# Fitting an antibody Fv to 4-carboxymuconolactone decarboxylase

A tyrosine on the first helix of 4-carboxymuconolactone decarboxylase, from Pseudomonadota, sat amid a largely charged site, with two antibody loops packed around it. All structures and binding changes described here were computed, and none was measured.

Target: MKSGNELTEYGRTIMEKLEPGLADAVSARLGELDADLPRLITDYAFGAVVGRPGIDLKTREMLTVASLITLGHAQPQLELHMRCAMNVGVTKEELLEIVIQMAIYAGVPACMNAITAYRAALAQSQARQ

Starting Fv: VH: QVQLQQSGPGLVKPSQTLSLTCTVAGGSNKNAIDQYSWIRQPAGKGLEWIGRILDPSNTYYNPSLKSRVTISVDTSKNQFSLRLSSVTAEDTAVYYCARQQLIYDGKIYIKEVWGKGTTVTVSS VL: AIRMTQSPSSLSASVGDRVTITCQASQDVGSALNWYQQKPGKAPKLLIYVANRLETGVPSRFSGSGFGTDFTFTISSLQPEDIATYYCQQDRSYPLTFGQGTKLEIK

This is the structural model for those sequences.
């Protein structure tokens, strides 16, 4: 795992590409509880893992969406990552194909929750444009 | 070796739109995130950040320029551009373009290159 | 916007001297602090990013330190080619802002 000042800056840049203002929102929400909590998101999750260039960011977000659909209890994060996926080039048609595929591998209830998140993410992305 | 070439007029009349272009000549890096910036410097004064673009969805502007500024990128031409509308004498400055790369290739590091600058005078 | 205040505004030093420039941010910028060198008639050049990392090819006599609001830039042994104006710049919060600059001259 990378460490140091450059890892933080890189992680924040990845987060901004995924959604403008995301890095600051995480810092504000978590930093009031403990000054080190934002580092788990910024440095570890985004800098050290998501930011790895071996798979492009579009592909990583598609995998993240599928994983969150399967997890089933992280609905706000699913909505966020559907927006992030679209911000990095995943089309709404591609997102719907992912949701449909997960009906087979995560089951119908997870698919229905994913459809709800999908509609919310589309509305939120259009409002931000 | 990466080079930034600036182009655009050096004299602009008040109320017109200043339009500058910066062309990147040289290597891309698939392991890098590119950030393109415009900065200006009035004669004998400090540096003022104008804005930054990573891609059309991630564009940021100095609020002191209000909604007069637009920065864009054209990847097919390896160009990024600045448009500043409704200029006044207060916009007279040297205008610089810059490209910062955040590179993740075994380690994380930054490289940055600047254009040589374009002197822009706003005069009637 | 975050104001960046450099000290001193100008200084003179002899070749071989240790030179120190400070930069203070009006709000916490973490480690997101850069140092630039601008020689007369030239574009600025990045020397140090994220407070303490040297850009490729920058001589090891240059260094930076600090975190949060207080930052230091040091030239360990001043060389004649180091005549320039030096700027700090924060990259934490938009709009990005520069310090007012420090003009360095050789005695």
């Amino acid at each position: 795992m990378k460490s140091g000042n450059e890892l933080t800056e890189y992680g924040r840049t990845i987060m901004e590409k995924l959604e403008p203002g995301l890095a600051d929102a995480v810092s504000a929400r978590l930093g009031e509880l403990d000054a080190d909590l934002p580092r788990l998101i910024t440095d570890y999750a985004f800098g050290a893992v998501v930011g790895r260039p071996g798979i492009d960011l579009k592909t990583r977000e598609m995998l993240t969406v599928a994983s969150l659909i399967t997890l089933g209890h992280a609905q706000p994060q699913l909505e966020l990552h559907m927006r992030c996926a679209m911000n990095v080039g995943v089309t709404k048609e591609e997102l719907l194909e992912i949701v449909i595929q997960m009906a087979i591998y995560a089951g119908v209830p997870a698919c229905m929750n994913a459809i709800t998140a999908y509609r919310a993410a589309l509305a939120q992305s259009q409002a931000r444009q | 070796q990466v080079q930034l070439q600036q182009s655009g007029p050096g004299l602009v009349k008040p109320s017109q739109t200043l339009s500058l272009t910066c062309t990147v000549a040289g290597g891309s890096n698939k392991n890098a995130i590119d950030q393109y910036s415009w900065i200006r410097q009035p004669a004998g004064k400090g540096l003022e950040w104008i804005g930054r673009i990573l891609d059309p969805s991630n564009t940021y502007y100095n609020p002191s320029l209000k909604s007069r500024v637009t920065i864009s990128v054209d990847t097919s031409k390896n160009q990024f551009s600045l448009r500043l509308s409704s200029v006044t004498a207060e916009d007279t400055a040297v205008y610089y373009c810059a490209r910062q790369q955040l590179i993740y290739d075994g380690k994380i590091y930054i490289k940055e290159v600047w254009g040589k600058g374009t002197t822009v005078t706003v005069s009637s | 916007a975050i104001r960046m205040t450099q000290s001193p505004s100008s200084l003179s030093a002899s070749v071989g001297d240790r030179v120190t420039i400070t930069c203070q941010a009006s709000q916490d910028v973490g480690s997101a602090l850069n140092w630039y060198q601008q020689k007369p008639g030239k574009a600025p050049k990045l020397l140090i990013y994220v407070a303490n990392r040297l850009e490729t090819g920058v001589p090891s006599r240059f260094s930076g330190s600090g975190f949060g609001t207080d930052f230091t830039f040091t030239i360990s042994s001043l060389q004649p080619e180091d005549i320039a104006t030096y700027y700090c710049q924060q990259d934490r919060s938009y709009p990005l802002t520069f310090g007012q600059g420090t003009k360095l001259e050789i005695k």

Numbering is sequential along each chain. Antibody residues are marked heavy or light, and the rest are the target's. The tyrosine, Y10, met heavy I33, L102, Y104 and I108, while heavy D55 paired with K17 and light R53 with E6.

## Round 1: light A to L at position 32, R to Y at position 92

Light A32 in CDR-L1 grazed E9, and light R92 in CDR-L3 lay against the like-charged R12. The variant ranked far worse than the start. It had no reliable pose, so contacts could not explain why.

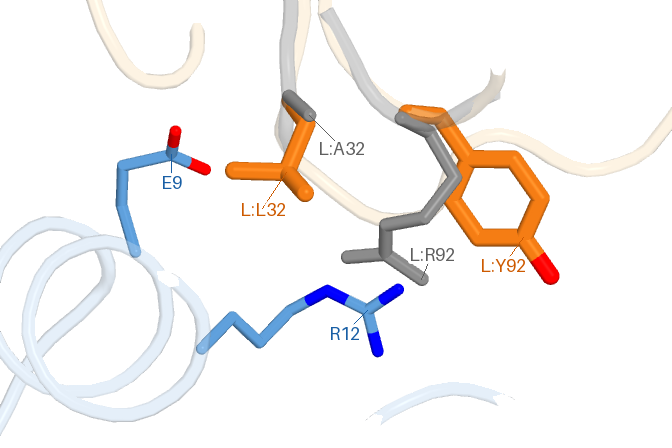
Light A to L at 32 and R to Y at 92, overlaid on the earlier pose near E9 and R12, with old side chains gray, new ones orange and target residues blue. Throughout, dashed lines are the polar contacts of just the one model drawn; the discussion ignores those that don't recur across predictions.

## Round 2: heavy N to W at position 31, L to Y at position 54

Heavy N31 in CDR-H1 rested on P53, and heavy L54 in CDR-H2 on K17. The predicted effect was strongly negative. No dependable pose emerged, perhaps because the rings needed more room.

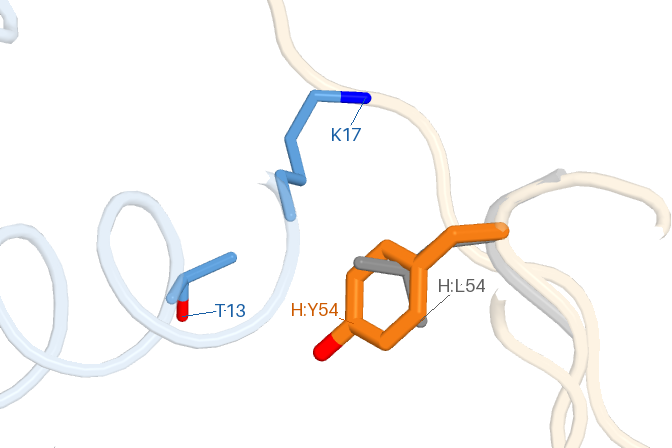
Heavy L to Y at 54, overlaid on the earlier pose near T13 and K17.

## Round 3: heavy Q to F at position 35, light R to S at position 92

Heavy Q35 in CDR-H1 just reached T13, while light R92 leaned on R12. This pair scored far below the start and could not be placed confidently. Removing a like charge was evidently insufficient in this combination.

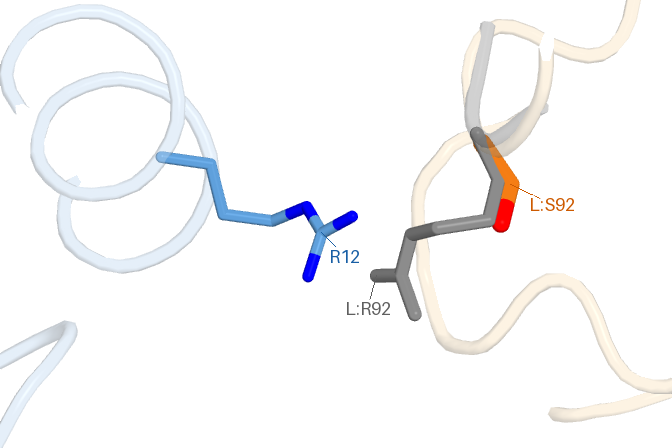
Light R to S at 92, overlaid on the earlier pose near R12.

## Round 4: heavy N to S at position 58, light G to D at position 30

Heavy N58 in CDR-H2 brushed E16, K17 and P20; light G30 in CDR-L1 had no steady partner. The replacements were predicted to stabilize the complex and became the running best.

Heavy S58 hydrogen-bonded to the E16 backbone, and light D30 formed a salt bridge with R39. Heavy Y60 also reached P20 and light R92 paired with D24, although heavy Y104 lost its backbone bond to A48. Either new polar side chain could have driven the gain.

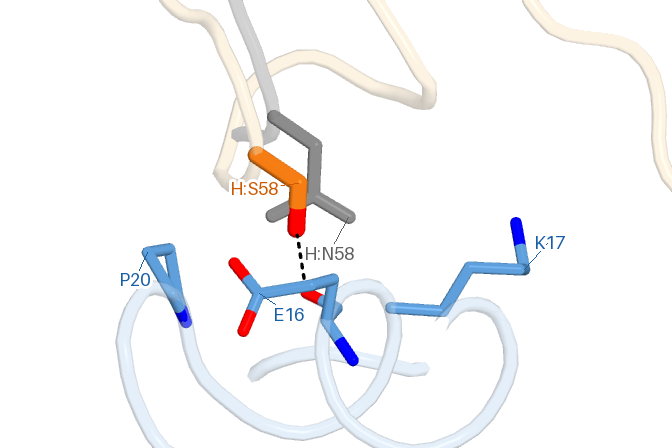
Heavy N to S at 58, with E16, K17 and P20.

## Round 5: heavy Q to R at position 100, D to R at position 105, light R to Y at position 92

Heavy Q100 and D105 in CDR-H3 lacked steady contacts. Light R92 bridged to D24 but still lay against R12. The variant scored above the running best and succeeded it.

Heavy R100 formed a salt bridge with E9, while heavy R105 remained unengaged. Light Y92 packed on R12, hydrogen-bonded to it through the backbone, and bonded to S27. Heavy Q35 gained a hydrogen bond to T13, and light S93 one to D24. Pairing E9 and relieving repulsion at R12 probably helped, though neither was isolated. Light Y92 had also appeared in round 1, so context mattered.

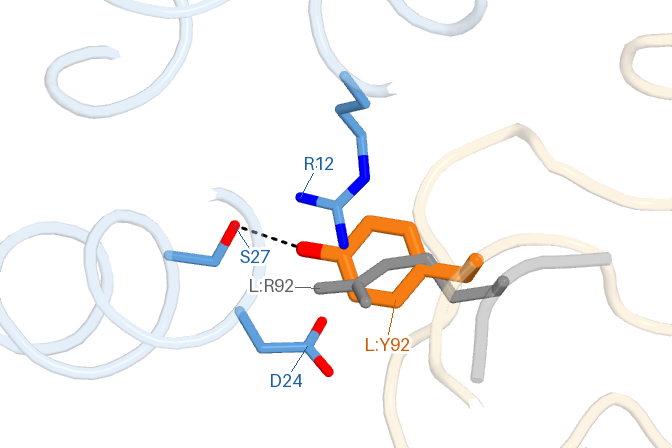
Light R to Y at 92, with R12, D24 and S27.

## Round 6: heavy Y to A at position 60, light S to Q at position 31, D to E at position 91

Heavy Y60 in CDR-H2 hydrogen-bonded to E16 and packed on E16 and P20. Light S31 bonded to N5, and light D91 sat near the like-charged E9. The set was predicted to be very harmful, leaving no trustworthy pose. Losing the ring and lengthening an acid near E9 were both plausible causes.

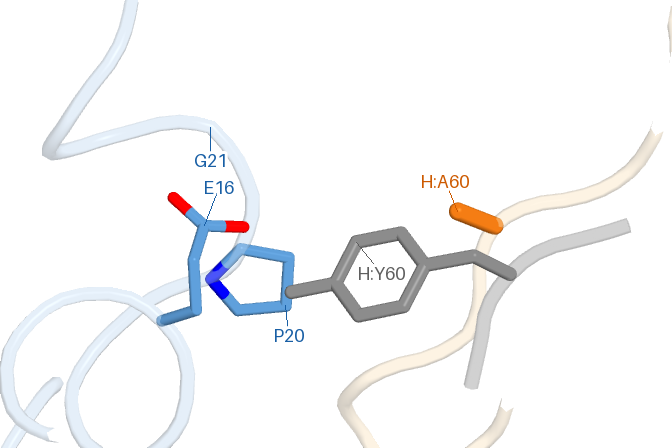
Heavy Y to A at 60, with E16, P20 and G21.

## Round 7: heavy S to T at position 58, Y to Q at position 60, Y to M at position 104, light S to R at position 93

Heavy S58 and Y60 held E16, heavy Y104 in CDR-H3 packed on Y10, G51, R52 and P53, and light S93 bonded to D24. The variant ranked worse.

Heavy T58 touched E16 without the backbone bond, heavy Q60 kept its hydrogen bond but not the packing, and heavy M104 lost G51. These losses apparently outweighed light R93's salt bridge with D24.

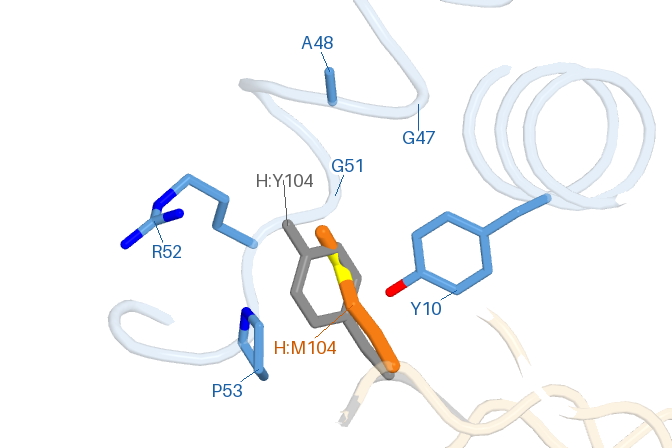
Heavy Y to M at 104, with Y10, G51, R52 and P53.

## Round 8: heavy K to I at position 30, N to L at position 31, R to Y at position 100, Y to W at position 104

Heavy K30 skimmed P53 and heavy N31 rested on it; heavy R100 paired with E9, and heavy Y104 lay between Y10 and the G51–P53 stretch. The design scored far below the running best. Its pose was uncertain, but tyrosine could not have preserved the salt bridge, and tryptophan may have been too bulky.

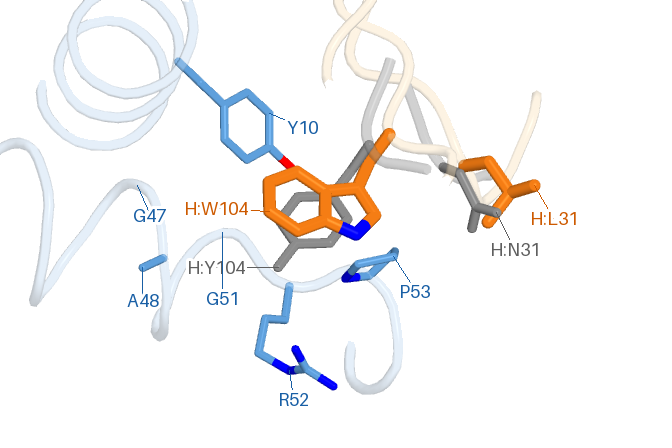
Heavy Y to W at 104 and N to L at 31, with Y10, G51, R52 and P53.

## Round 9: heavy S to N at position 57, Y to M at position 60

Heavy S57 in CDR-H2 packed on N87 and bonded to its backbone, while heavy Y60 covered E16 and P20. The predicted effect was negative. Heavy N57 kept the bond without the packing. Heavy M60, lacking ring and hydroxyl, only grazed E16 and P20, probably the larger loss.

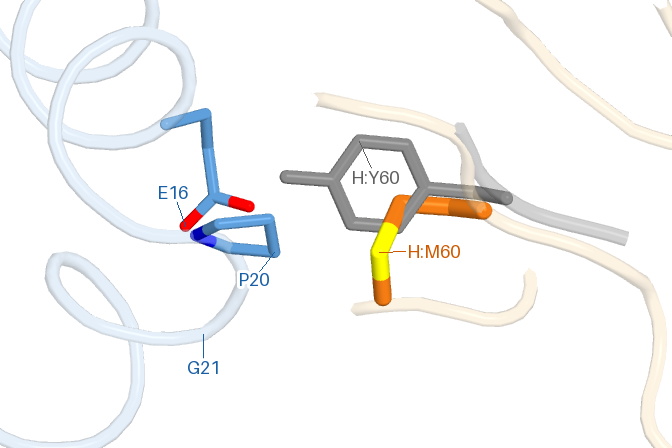
Heavy Y to M at 60, with E16, P20 and G21.

## Round 10: heavy Q to R at position 35, light D to H at position 30

Heavy Q35 packed and hydrogen-bonded against T13, and light D30 paired with R39. The changes were predicted to destabilize the complex severely. No credible pose remained; arginine may have crowded T13, and histidine offered R39 no negative charge.

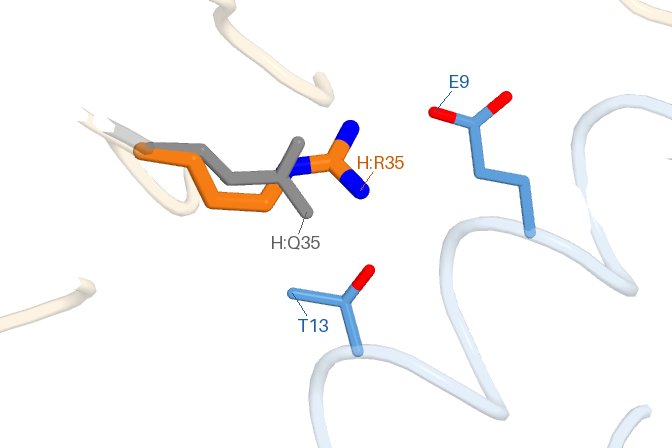
Heavy Q to R at 35, overlaid on the earlier pose near E9 and T13.

## Round 11: heavy S to Q at position 58, light S to V at position 31, Y to H at position 49

Heavy S58 bonded to the E16 backbone, light S31 to N5, and framework light Y49 packed on E6. The variant ranked far worse.

Heavy Q58 shifted to K17 and the N87 backbone, and heavy Y60 stopped packing on E16. Light V31 touched N5 without bonding, while light H49 barely reached E6 and E9. A looser hold on E16 and E6 may have been responsible.

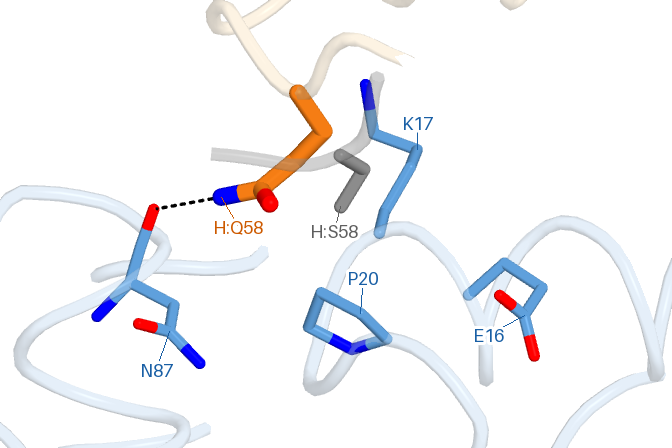
Heavy S to Q at 58, with E16, K17, P20 and N87.

## Round 12: heavy K to S at position 30, Y to V at position 60, light R to N at position 53, S to P at position 93

Heavy K30 skimmed P53, heavy Y60 held E16 and P20, light R53 in CDR-L2 paired with E6, and light S93 bonded to D24. The predicted effect was strongly negative.

Light N53 only brushed E6, the other replacements had no steady partners, and light Y92 lost its backbone bond to R12. Shorter side chains seemingly stripped away several anchors at once.

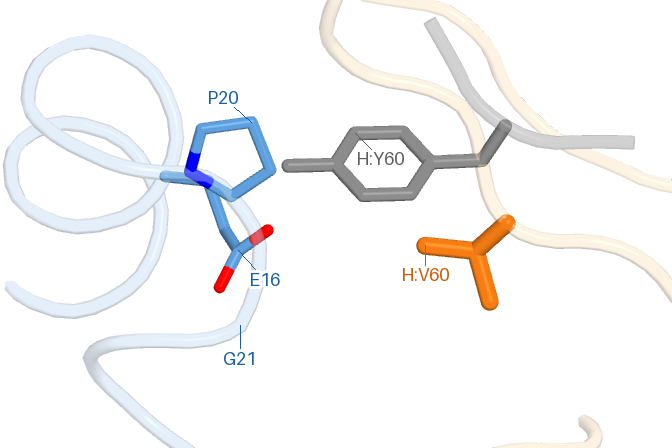
Heavy Y to V at 60, with E16, P20 and G21.

## Round 13: heavy D to K at position 55, light S to A at position 31, S to H at position 93

Heavy D55 in CDR-H2 formed a salt bridge with K17; light S31 and S93 bonded to N5 and D24, respectively. The variant scored far below the running best, with no reliable pose. Facing K17 with another lysine was a likely contributor.

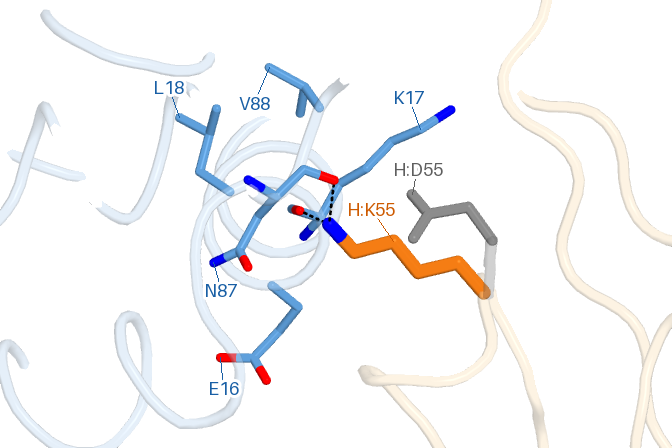
Heavy D to K at 55, with E16, K17 and N87.

## Round 14: heavy D to N at position 34, S to N at position 57, light A to L at position 32, E to Q at position 55

Of these residues, only heavy S57 had a steady partner, N87. The set was predicted to be helpful and became the running best.

Light L32 packed on E9, heavy N57 kept the N87 backbone bond, and heavy Y104 regained its bond to A48. Heavy N34 and light Q55 remained unengaged, though shedding their negative charges may have suited this glutamate-bearing helix. No replacement could be credited alone, but light L32 and heavy N57, both seen in poorer variants, were tolerated here.

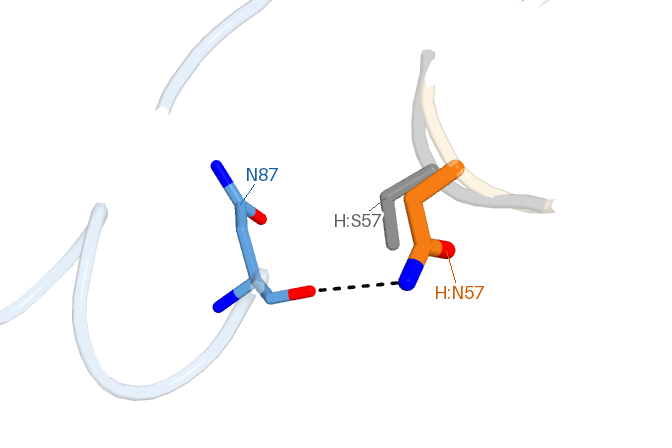
Heavy S to N at 57, with N87.

## Round 15: heavy Y to M at position 60, Y to I at position 109

Heavy Y60 still held E16 and P20, while heavy Y109 in CDR-H3 had no steady contact. The pair ranked worse.

Heavy M60 again barely reached its neighbours, suggesting that the tyrosine mattered. Heavy I109 stayed unengaged, yet heavy Y104 lost A48 and heavy I108 lost L7, so that loop may also have shifted.

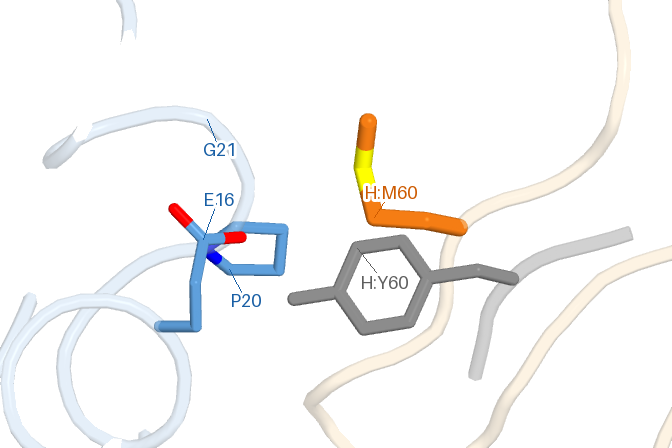
Heavy Y to M at 60, with E16, P20 and G21.

## The final design and what the target wants

The best design came from round 14 and carried the replacements of rounds 4 and 5 too. It ranked far better than the start, with a confidently modelled interface.

Final Fv: VH: QVQLQQSGPGLVKPSQTLSLTCTVAGGSNKNAINQYSWIRQPAGKGLEWIGRILDPNSTYYNPSLKSRVTISVDTSKNQFSLRLSSVTAEDTAVYYCARRQLIYRGKIYIKEVWGKGTTVTVSS VL: AIRMTQSPSSLSASVGDRVTITCQASQDVDSLLNWYQQKPGKAPKLLIYVANRLQTGVPSRFSGSGFGTDFTFTISSLQPEDIATYYCQQDYSYPLTFGQGTKLEIK

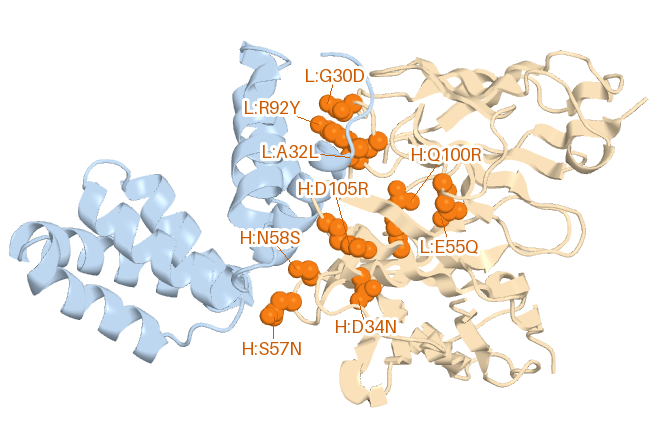
The final complex, with the target pale blue, the binder pale orange and side chains differing from the start as orange spheres.

The predictions favored a hydrophobic core of heavy I33, L102, Y104 and I108 around Y10, surrounded by complementary charges: heavy D55 for K17, heavy R100 for E9, light D30 for R39 and light R53 for E6. They also favored tyrosines that both pack and hydrogen-bond, at heavy 60 and 104 and light 92, and compact polar residues at heavy 58 for the E16 backbone and light 93 for D24. Heavy Q35 suited T13, and light L32 added packing on E9.

Replacements always came in groups, so these preferences are inferences. The predictions argued against removing or reversing the paired charges, adding bulk at heavy 31 or 35, lengthening heavy S58 and, most consistently, giving up heavy Y60.